Researcher: The target is the EIIA component of an ascorbate-specific PTS system from Bacillota: MASVLQKIVERGHYKFVDSVSSWQEAVKLSTESLVKTGYVDEDYYKQIVSCIEEYGPYVVFDHYVAMPHSQEDASGVHKTSVGFMRVKEDVDFGVDEDGERKVARLFFTLASCNPDEHTDNIASLMGIFTNEPLLDALMEAETPEDILAAEEKYPCEEDF

The starting minibinder is: NKKKLERVKNQMKELIKEQRKQLKEVEEDDDDDDKDEKYSKIYRAFYRQLFPLMKLWEKVRKQ

Modelled complex:
């Protein structure tokens, strides 16, 4: 069965950039491959930005990884997937309610309209987020082939 | 610290297992007209439980 990273590559749901002007731009760019392939509407990112502005940067975890997502209905989502983006420079989300600065370089943006696939994607992402050697390798990725090579070198040990 | 990390990881696994069960119960209710709202409530509750566990895992790992 194809991994979430294999699906990202197979579906063309990836983007590599050097820097972005803001975290809002990062979220928008992280959905771009999903828009281009018809998985989400062009304005889908606005739901995610609104959620982050209202709830704060809780989508950002340690080790430079973010999982942008909407907490609303599947409005504007036509197929379930994960959009991957690697940014070379830190993307600053500001400070959370505990005073901790939140920064990311890796973006795994969720689009969900199929509950079973969505849960499977989250389970797979938890495995990736707890695999720091894999995250380090993904932060250096320049091509989709680099994504697959990183997974082969640092495979996740078990499914969630 | 390894045992503590494993316990937190197992808590995340159980949370995902419970989410699968809840989603299946909504899917199998053929006469429910508001499934989309029920899915959204399940997802919101799931994120509220999952993200603190990830934060705990990160805190323990740094020790």
């Amino acid at each position: 069965m194809a991994s979430v990273l294999q699906k990202i590559v197979e579906r063309g749901h990836y983007k590599f950039v050097d820097s972005v002007s803001s975290w809002q731009e990062a979220v928008k760019l992280s959905t771009e491959s999903l828009v281009k392939t018809g998985y989400v509407d062009e304005d889908y990112y606005k739901q995610i930005v609104s959620c982050i502005e209202e709830y704060g940067p809780y989508v950002v975890f340690d080790h430079y990884v973010a999982m942008p997502h909407s907490q609303e209905d599947a409005s504007g989502v036509h197929k379930t997937s994960v959009g991957f983006m690697r940014v070379k420079e830190d993307v600053d989300f500001g400070v959370d309610e505990d005073g901790e600065r939140k920064v990311a370089r890796l973006f795994f943006t969720l689009a969900s309209c199929n509950p079973d696939e969505h849960t499977d994607n989250i389970a797979s992402l938890m495995g990736i987020f707890t695999n720091e050697p894999l995250l380090d390798a993904l932060m250096e990725a320049e091509t989709p082939e680099d994504i697959l090579a990183a997974e082969e070198k640092y495979p996740c040990e078990e499914d969630f | 610290n390894k045992k503590k990390l494993e316990r937190v990881k197992n808590q995340m696994k159980e949370l995902i297992k419970e989410q699968r069960k809840q989603l299946k119960e909504v899917e199998e209710d053929d006469d429910d007209d508001d499934k989309d709202e029920k899915y959204s409530k399940i997802y919101r509750a799931f994120y509220r439980q999952l993200f603190p566990l990830m934060k705990l895992w990160e805190k323990v790992r740094k020790q």

Where do they meet?

Modeller: Two binder helices cover the target's helical stretch from Pro115 to Thr130 and nearby loops bearing Tyr58, Phe61, Met67 and His69, with acidic residues around the edges. Structures and binding outcomes here are all computed predictions, not measurements.

Researcher: What does the first trial, leucine 23 to valine in the binder's first helix, do?

Modeller: It is predicted to strengthen binding. Both side chains rest against the target's Pro115, so the contacts don't explain the gain. Val23 enters the parent sequence, the best design so far.

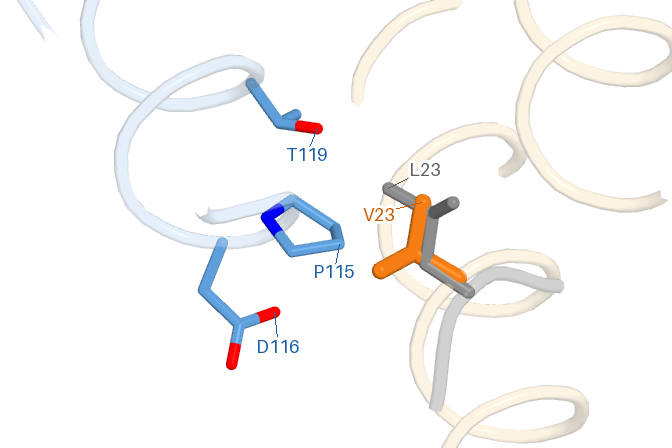
Leucine 23 to valine near Pro115, with the old side chain gray, the new orange and target residues blue. These views use one predicted model apiece and draw its polar contacts as dashes; a bond that most other predictions lack is treated as absent in the text.

Researcher: And glutamate 27 to phenylalanine in the first helix, with arginine 61 to lysine and lysine 62 to tyrosine in the second?

Modeller: Together they are predicted to weaken binding. Phe27 removes a like charge near the target's Asp116 but finds no stable partner. Binder positions 61 and 62 give up salt bridges to the target's Glu132 and Asp62, which Tyr62's new hydrogen bond to Glu132 may not repay.

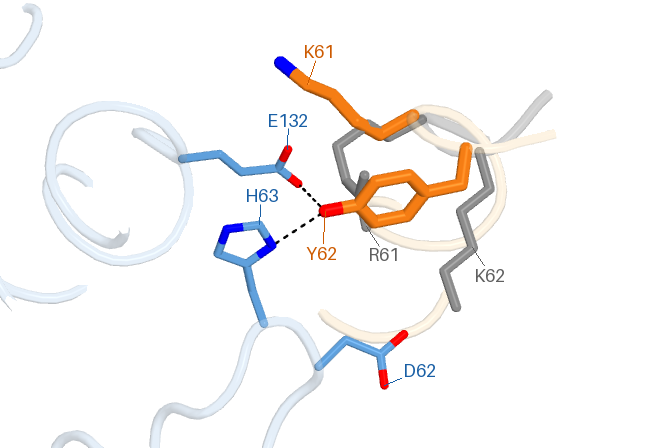
Arginine 61 to lysine and lysine 62 to tyrosine, near the target's Asp62 and Glu132.

Researcher: What about arginine 20 to glutamine in the first helix, plus phenylalanine 46 to valine and phenylalanine 51 to threonine in the second?

Modeller: Predicted binding weakens sharply. Gln20 loses the salt bridge to the target's Asp120, and Val46 no longer holds Ile122. Phe51 nestles among the target's Tyr58, Phe61, Met67 and His69, whereas Thr51 only grazes Tyr58. Any of these losses could contribute.

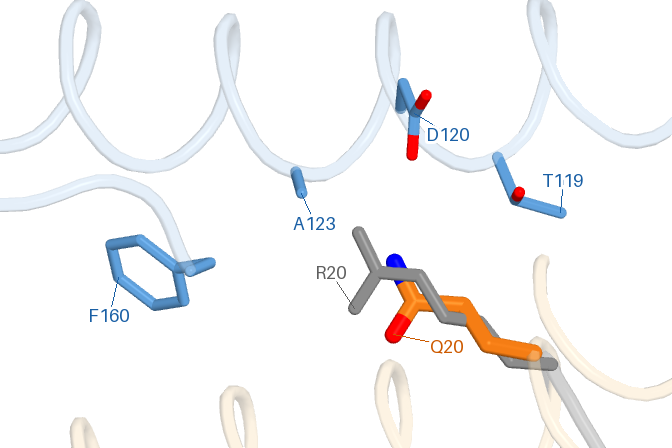
Arginine 20 to glutamine, near the target's Thr119 and Asp120.

Researcher: Take leucine 50 to lysine, methionine 54 to glutamine and glutamate 58 to alanine, all in the second helix.

Modeller: These are predicted to weaken binding severely, and no reliable bound arrangement emerges. In the parent sequence, Leu50 covers the target's Met126, Met54 meets Phe61, Phe129 and Thr130, and Glu58 hydrogen-bonds to Asp62's backbone. Burying polar groups against that largely greasy surface is plausibly costly.

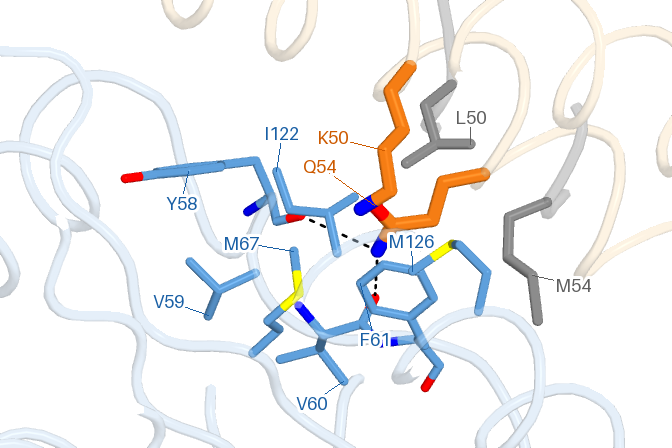
Leucine 50 to lysine and methionine 54 to glutamine, near the target's Phe61 and Met126.

Researcher: How about methionine 12 to tyrosine and glutamate 27 to arginine in the first helix, with phenylalanine 51 to valine?

Modeller: The set is predicted to weaken binding. Tyr12 keeps the target's Phe160 and adds Met126, while Arg27 turns repulsion from Asp116 into a salt bridge. But Val51 retains only Tyr58 from its pocket, which may outweigh both gains.

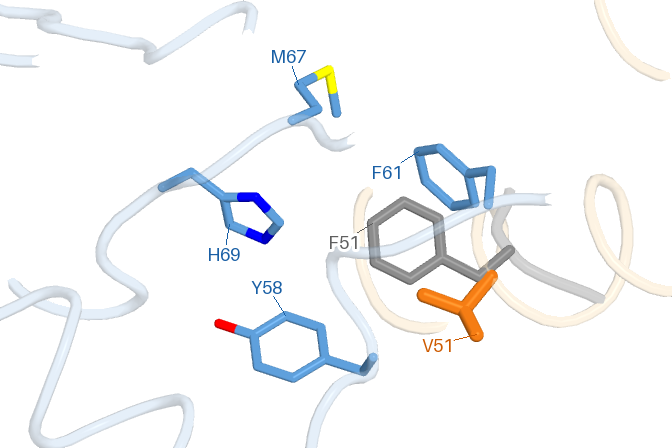
Phenylalanine 51 to valine, among the target's Tyr58, Phe61, Met67 and His69.

Researcher: And aspartate 36 to glutamate, early in the second helix?

Modeller: Predicted binding is essentially unchanged. Asp36 only brushes the target's Asp73, and Glu36 puts a like charge close to it. The parent sequence stays.

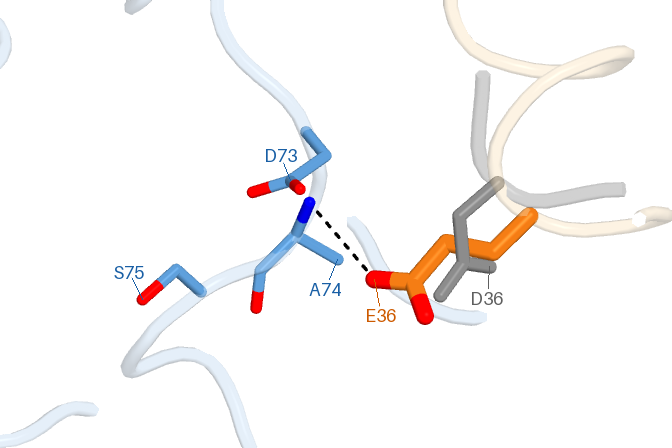
Aspartate 36 to glutamate, near the target's Asp73.

Researcher: What of lysine 13 to tryptophan in the first helix, phenylalanine 46 to methionine and phenylalanine 51 to tyrosine?

Modeller: This trial is predicted to weaken binding. Trp13 adds the target's Ala123, though the binder's Met12 and Ile16 lose Phe160. Met46 keeps the Ile122 contact. Tyr51 hydrogen-bonds to the target's His69 and Gln71 but leaves Phe61 and Met67, perhaps trading away useful nonpolar packing.

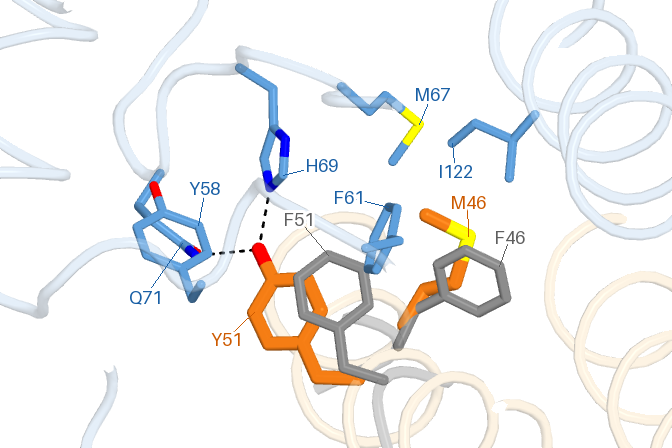
Phenylalanine 46 to methionine and phenylalanine 51 to tyrosine, near the target's Ile122, His69 and Gln71.

Researcher: Phenylalanine 51 to leucine, alone?

Modeller: That mutation is predicted to weaken binding. Leu51 keeps the target's Tyr58 and Phe61 but misses Met67 and His69. Hydrophobicity alone seems insufficient, and the phenyl ring probably fills this pocket better.

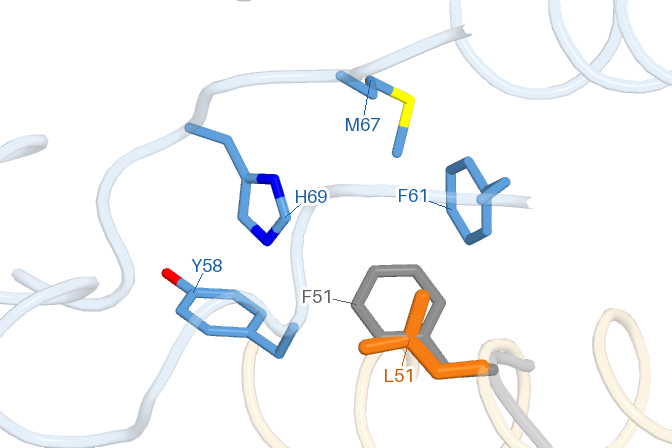
Phenylalanine 51 to leucine, among the target's Tyr58, Phe61, Met67 and His69.

Researcher: Suppose we combine lysine 13 to phenylalanine with serine 40 to lysine and tyrosine 47 to leucine in the second helix.

Modeller: They are predicted to weaken binding greatly, leaving no dependable model of the complex. In the parent sequence, Lys13 touches the target's Phe160, Ser40 hydrogen-bonds to Asp73, and Tyr47 lies against His69 and Ile122 while hydrogen-bonding to His118. Leucine cannot make that bond, but the cause isn't isolated.

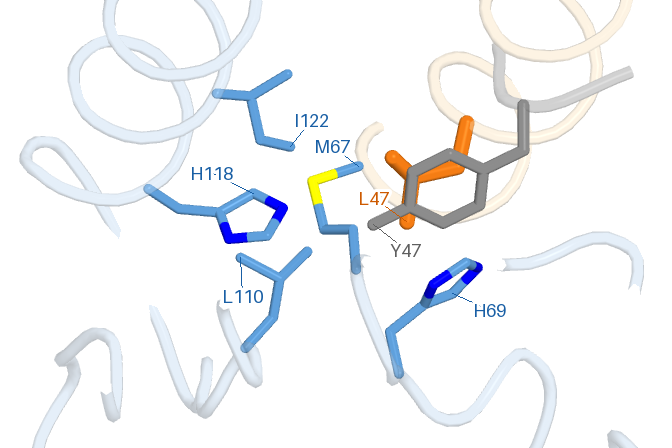
Tyrosine 47 to leucine, near the target's His69, His118 and Ile122.

Researcher: What happens with glutamate 58 to phenylalanine?

Modeller: It is predicted to strengthen binding substantially. Despite its backbone hydrogen bond, Glu58 holds a negative charge beside the target's Asp62. Phe58 removes that charge and spreads over the target's Phe61, Asp62, His63 and Phe129, and both effects probably help. It joins the parent sequence.

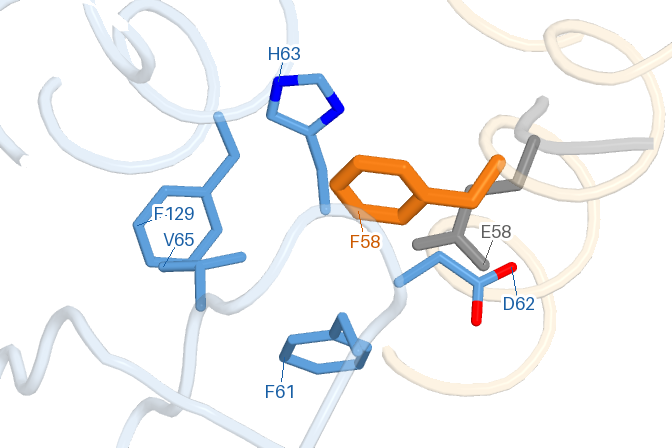
Glutamate 58 to phenylalanine, near the target's Phe61, Asp62, His63 and Phe129.

Researcher: And then phenylalanine 58 to valine?

Modeller: Predicted binding becomes much weaker. Val58 reaches only the target's Asp62. Since valine is also uncharged, the ring's broad packing appears to matter in itself.

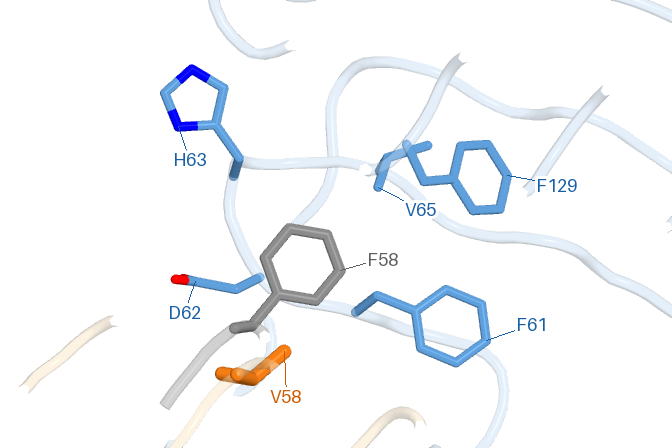
Phenylalanine 58 to valine, near the target's Phe61, Asp62 and Phe129.

Researcher: How does lysine 9 to methionine fare, in the first helix?

Modeller: It is predicted to leave binding about the same. Met9 keeps the target's Phe160 and exchanges a salt bridge with Glu157 for packing on Thr130 and Glu158, apparently an even trade. Lys9 remains.

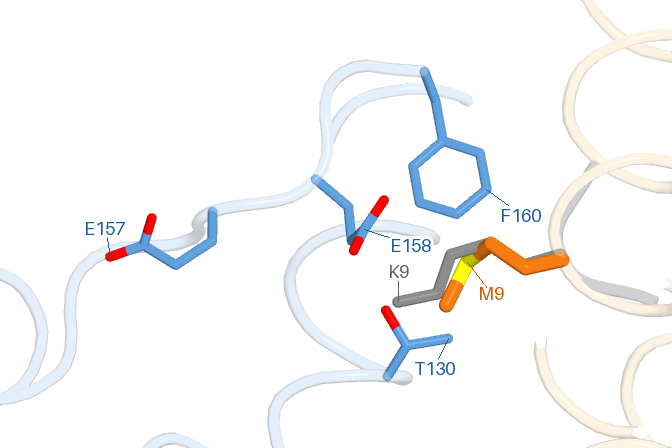
Lysine 9 to methionine, near the target's Thr130, Glu157 and Phe160.

Researcher: And arginine 20 to lysine?

Modeller: The swap is predicted to weaken binding. Lys20 touches the target's Thr119 but loses the salt bridge to Asp120. Arginine's longer reach and forked tip may matter beyond charge alone.

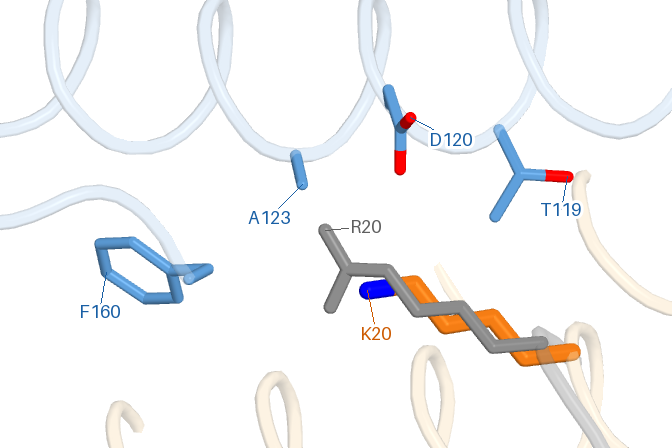
Arginine 20 to lysine, near the target's Thr119 and Asp120.

Researcher: What about serine 40 to phenylalanine, lysine 59 to arginine and arginine 61 to tyrosine, along the second helix?

Modeller: The combination is predicted to strengthen binding. Ser40 only skims the target's loop, while Phe40 lies along it from Gln71 to Ala74. Arg59 preserves a salt bridge with the target's Glu100, and Tyr61 still touches Glu132 but without the salt bridge. The credit can't be divided here, and all three enter the parent sequence.

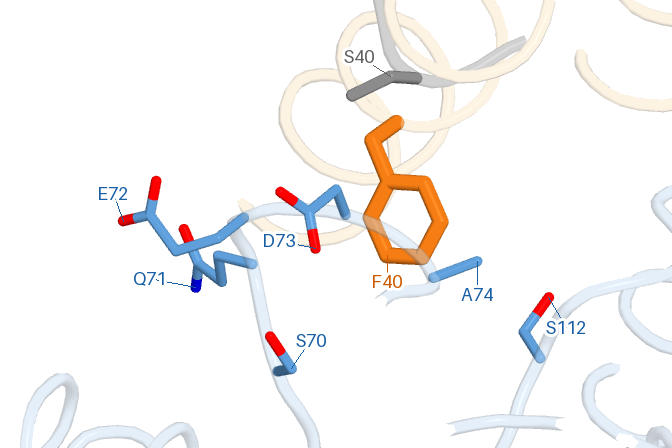
Serine 40 to phenylalanine, beside the target's Gln71, Glu72, Asp73 and Ala74.

Researcher: Consider phenylalanine 40 to lysine, phenylalanine 46 to isoleucine and phenylalanine 58 to serine.

Modeller: Binding is predicted to weaken. Lys40 keeps only the target's Glu72, Ile46 slips away from Ile122, and Ser58 retains just Asp62. Each removes a ring and its packing, so the cost may be shared.

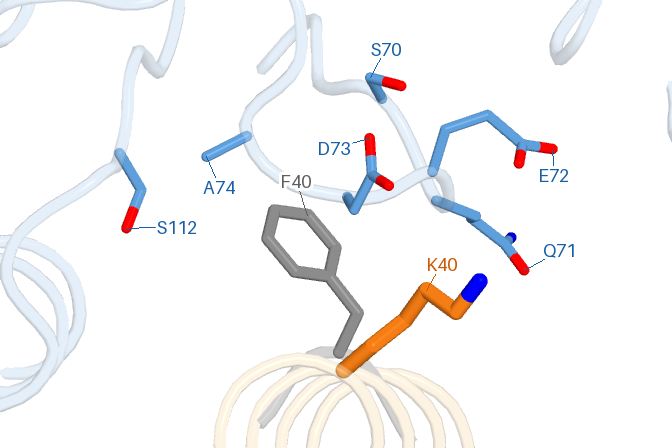
Phenylalanine 40 to lysine, near the target's Glu72 and Asp73.

Researcher: And phenylalanine 40 to asparagine by itself?

Modeller: It is predicted to weaken binding. Asn40 scarcely reaches the target's Glu72 and Asp73, and the binder's Asp36 loses its hydrogen bond to Ala74's backbone. This suggests that the ring contributes, even against a polar loop.

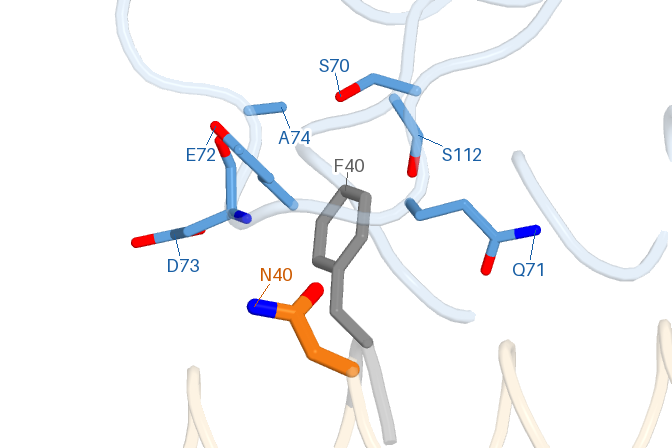
Phenylalanine 40 to asparagine, near the target's Glu72, Asp73 and Ala74.

Researcher: What about tyrosine 43 to phenylalanine, in the second helix?

Modeller: Predicted binding hardly moves. Either ring sits against the target's Pro115 and His118, so the hydroxyl seems dispensable. The parent sequence keeps Tyr43.

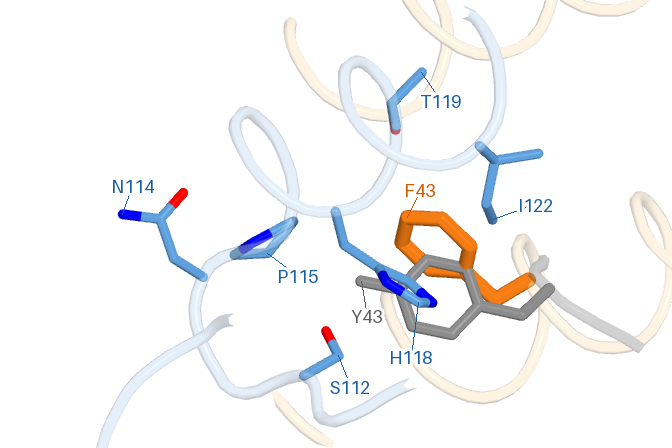
Tyrosine 43 to phenylalanine, near the target's Pro115 and His118.

Researcher: Which design comes out best?

Modeller: The one carrying Val23, Phe40, Phe58, Arg59 and Tyr61. It is predicted to bind far more strongly than the start, with a confidently modelled interface: NKKKLERVKNQMKELIKEQRKQVKEVEEDDDDDDKDEKYFKIYRAFYRQLFPLMKLWFRVYKQ

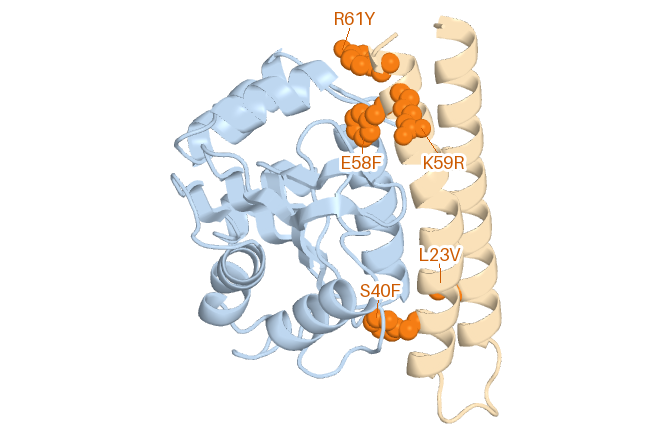
The final complex, target pale blue and binder pale orange, with side chains changed from the start as orange spheres.

Researcher: So what does this target want from a binder?

Modeller: The predictions favor phenylalanine at binder position 51, in the pocket of Tyr58, Phe61, Met67 and His69; at 58, over Phe61 and His63; and at 40, along the Gln71 to Ala74 loop. They also favor arginine at 20 for the target's Asp120, and valine over leucine at 23. Keeping the binder's Phe46, Tyr47, Leu50 and Met54 looks prudent, though these change only in combinations. Positions 9, 36 and 43 tolerate the substitutions tried. Avoid shrinking the key rings, placing an acid at 58 beside the target's Asp62 and, more tentatively, putting polar side chains against its Met126 and Phe129.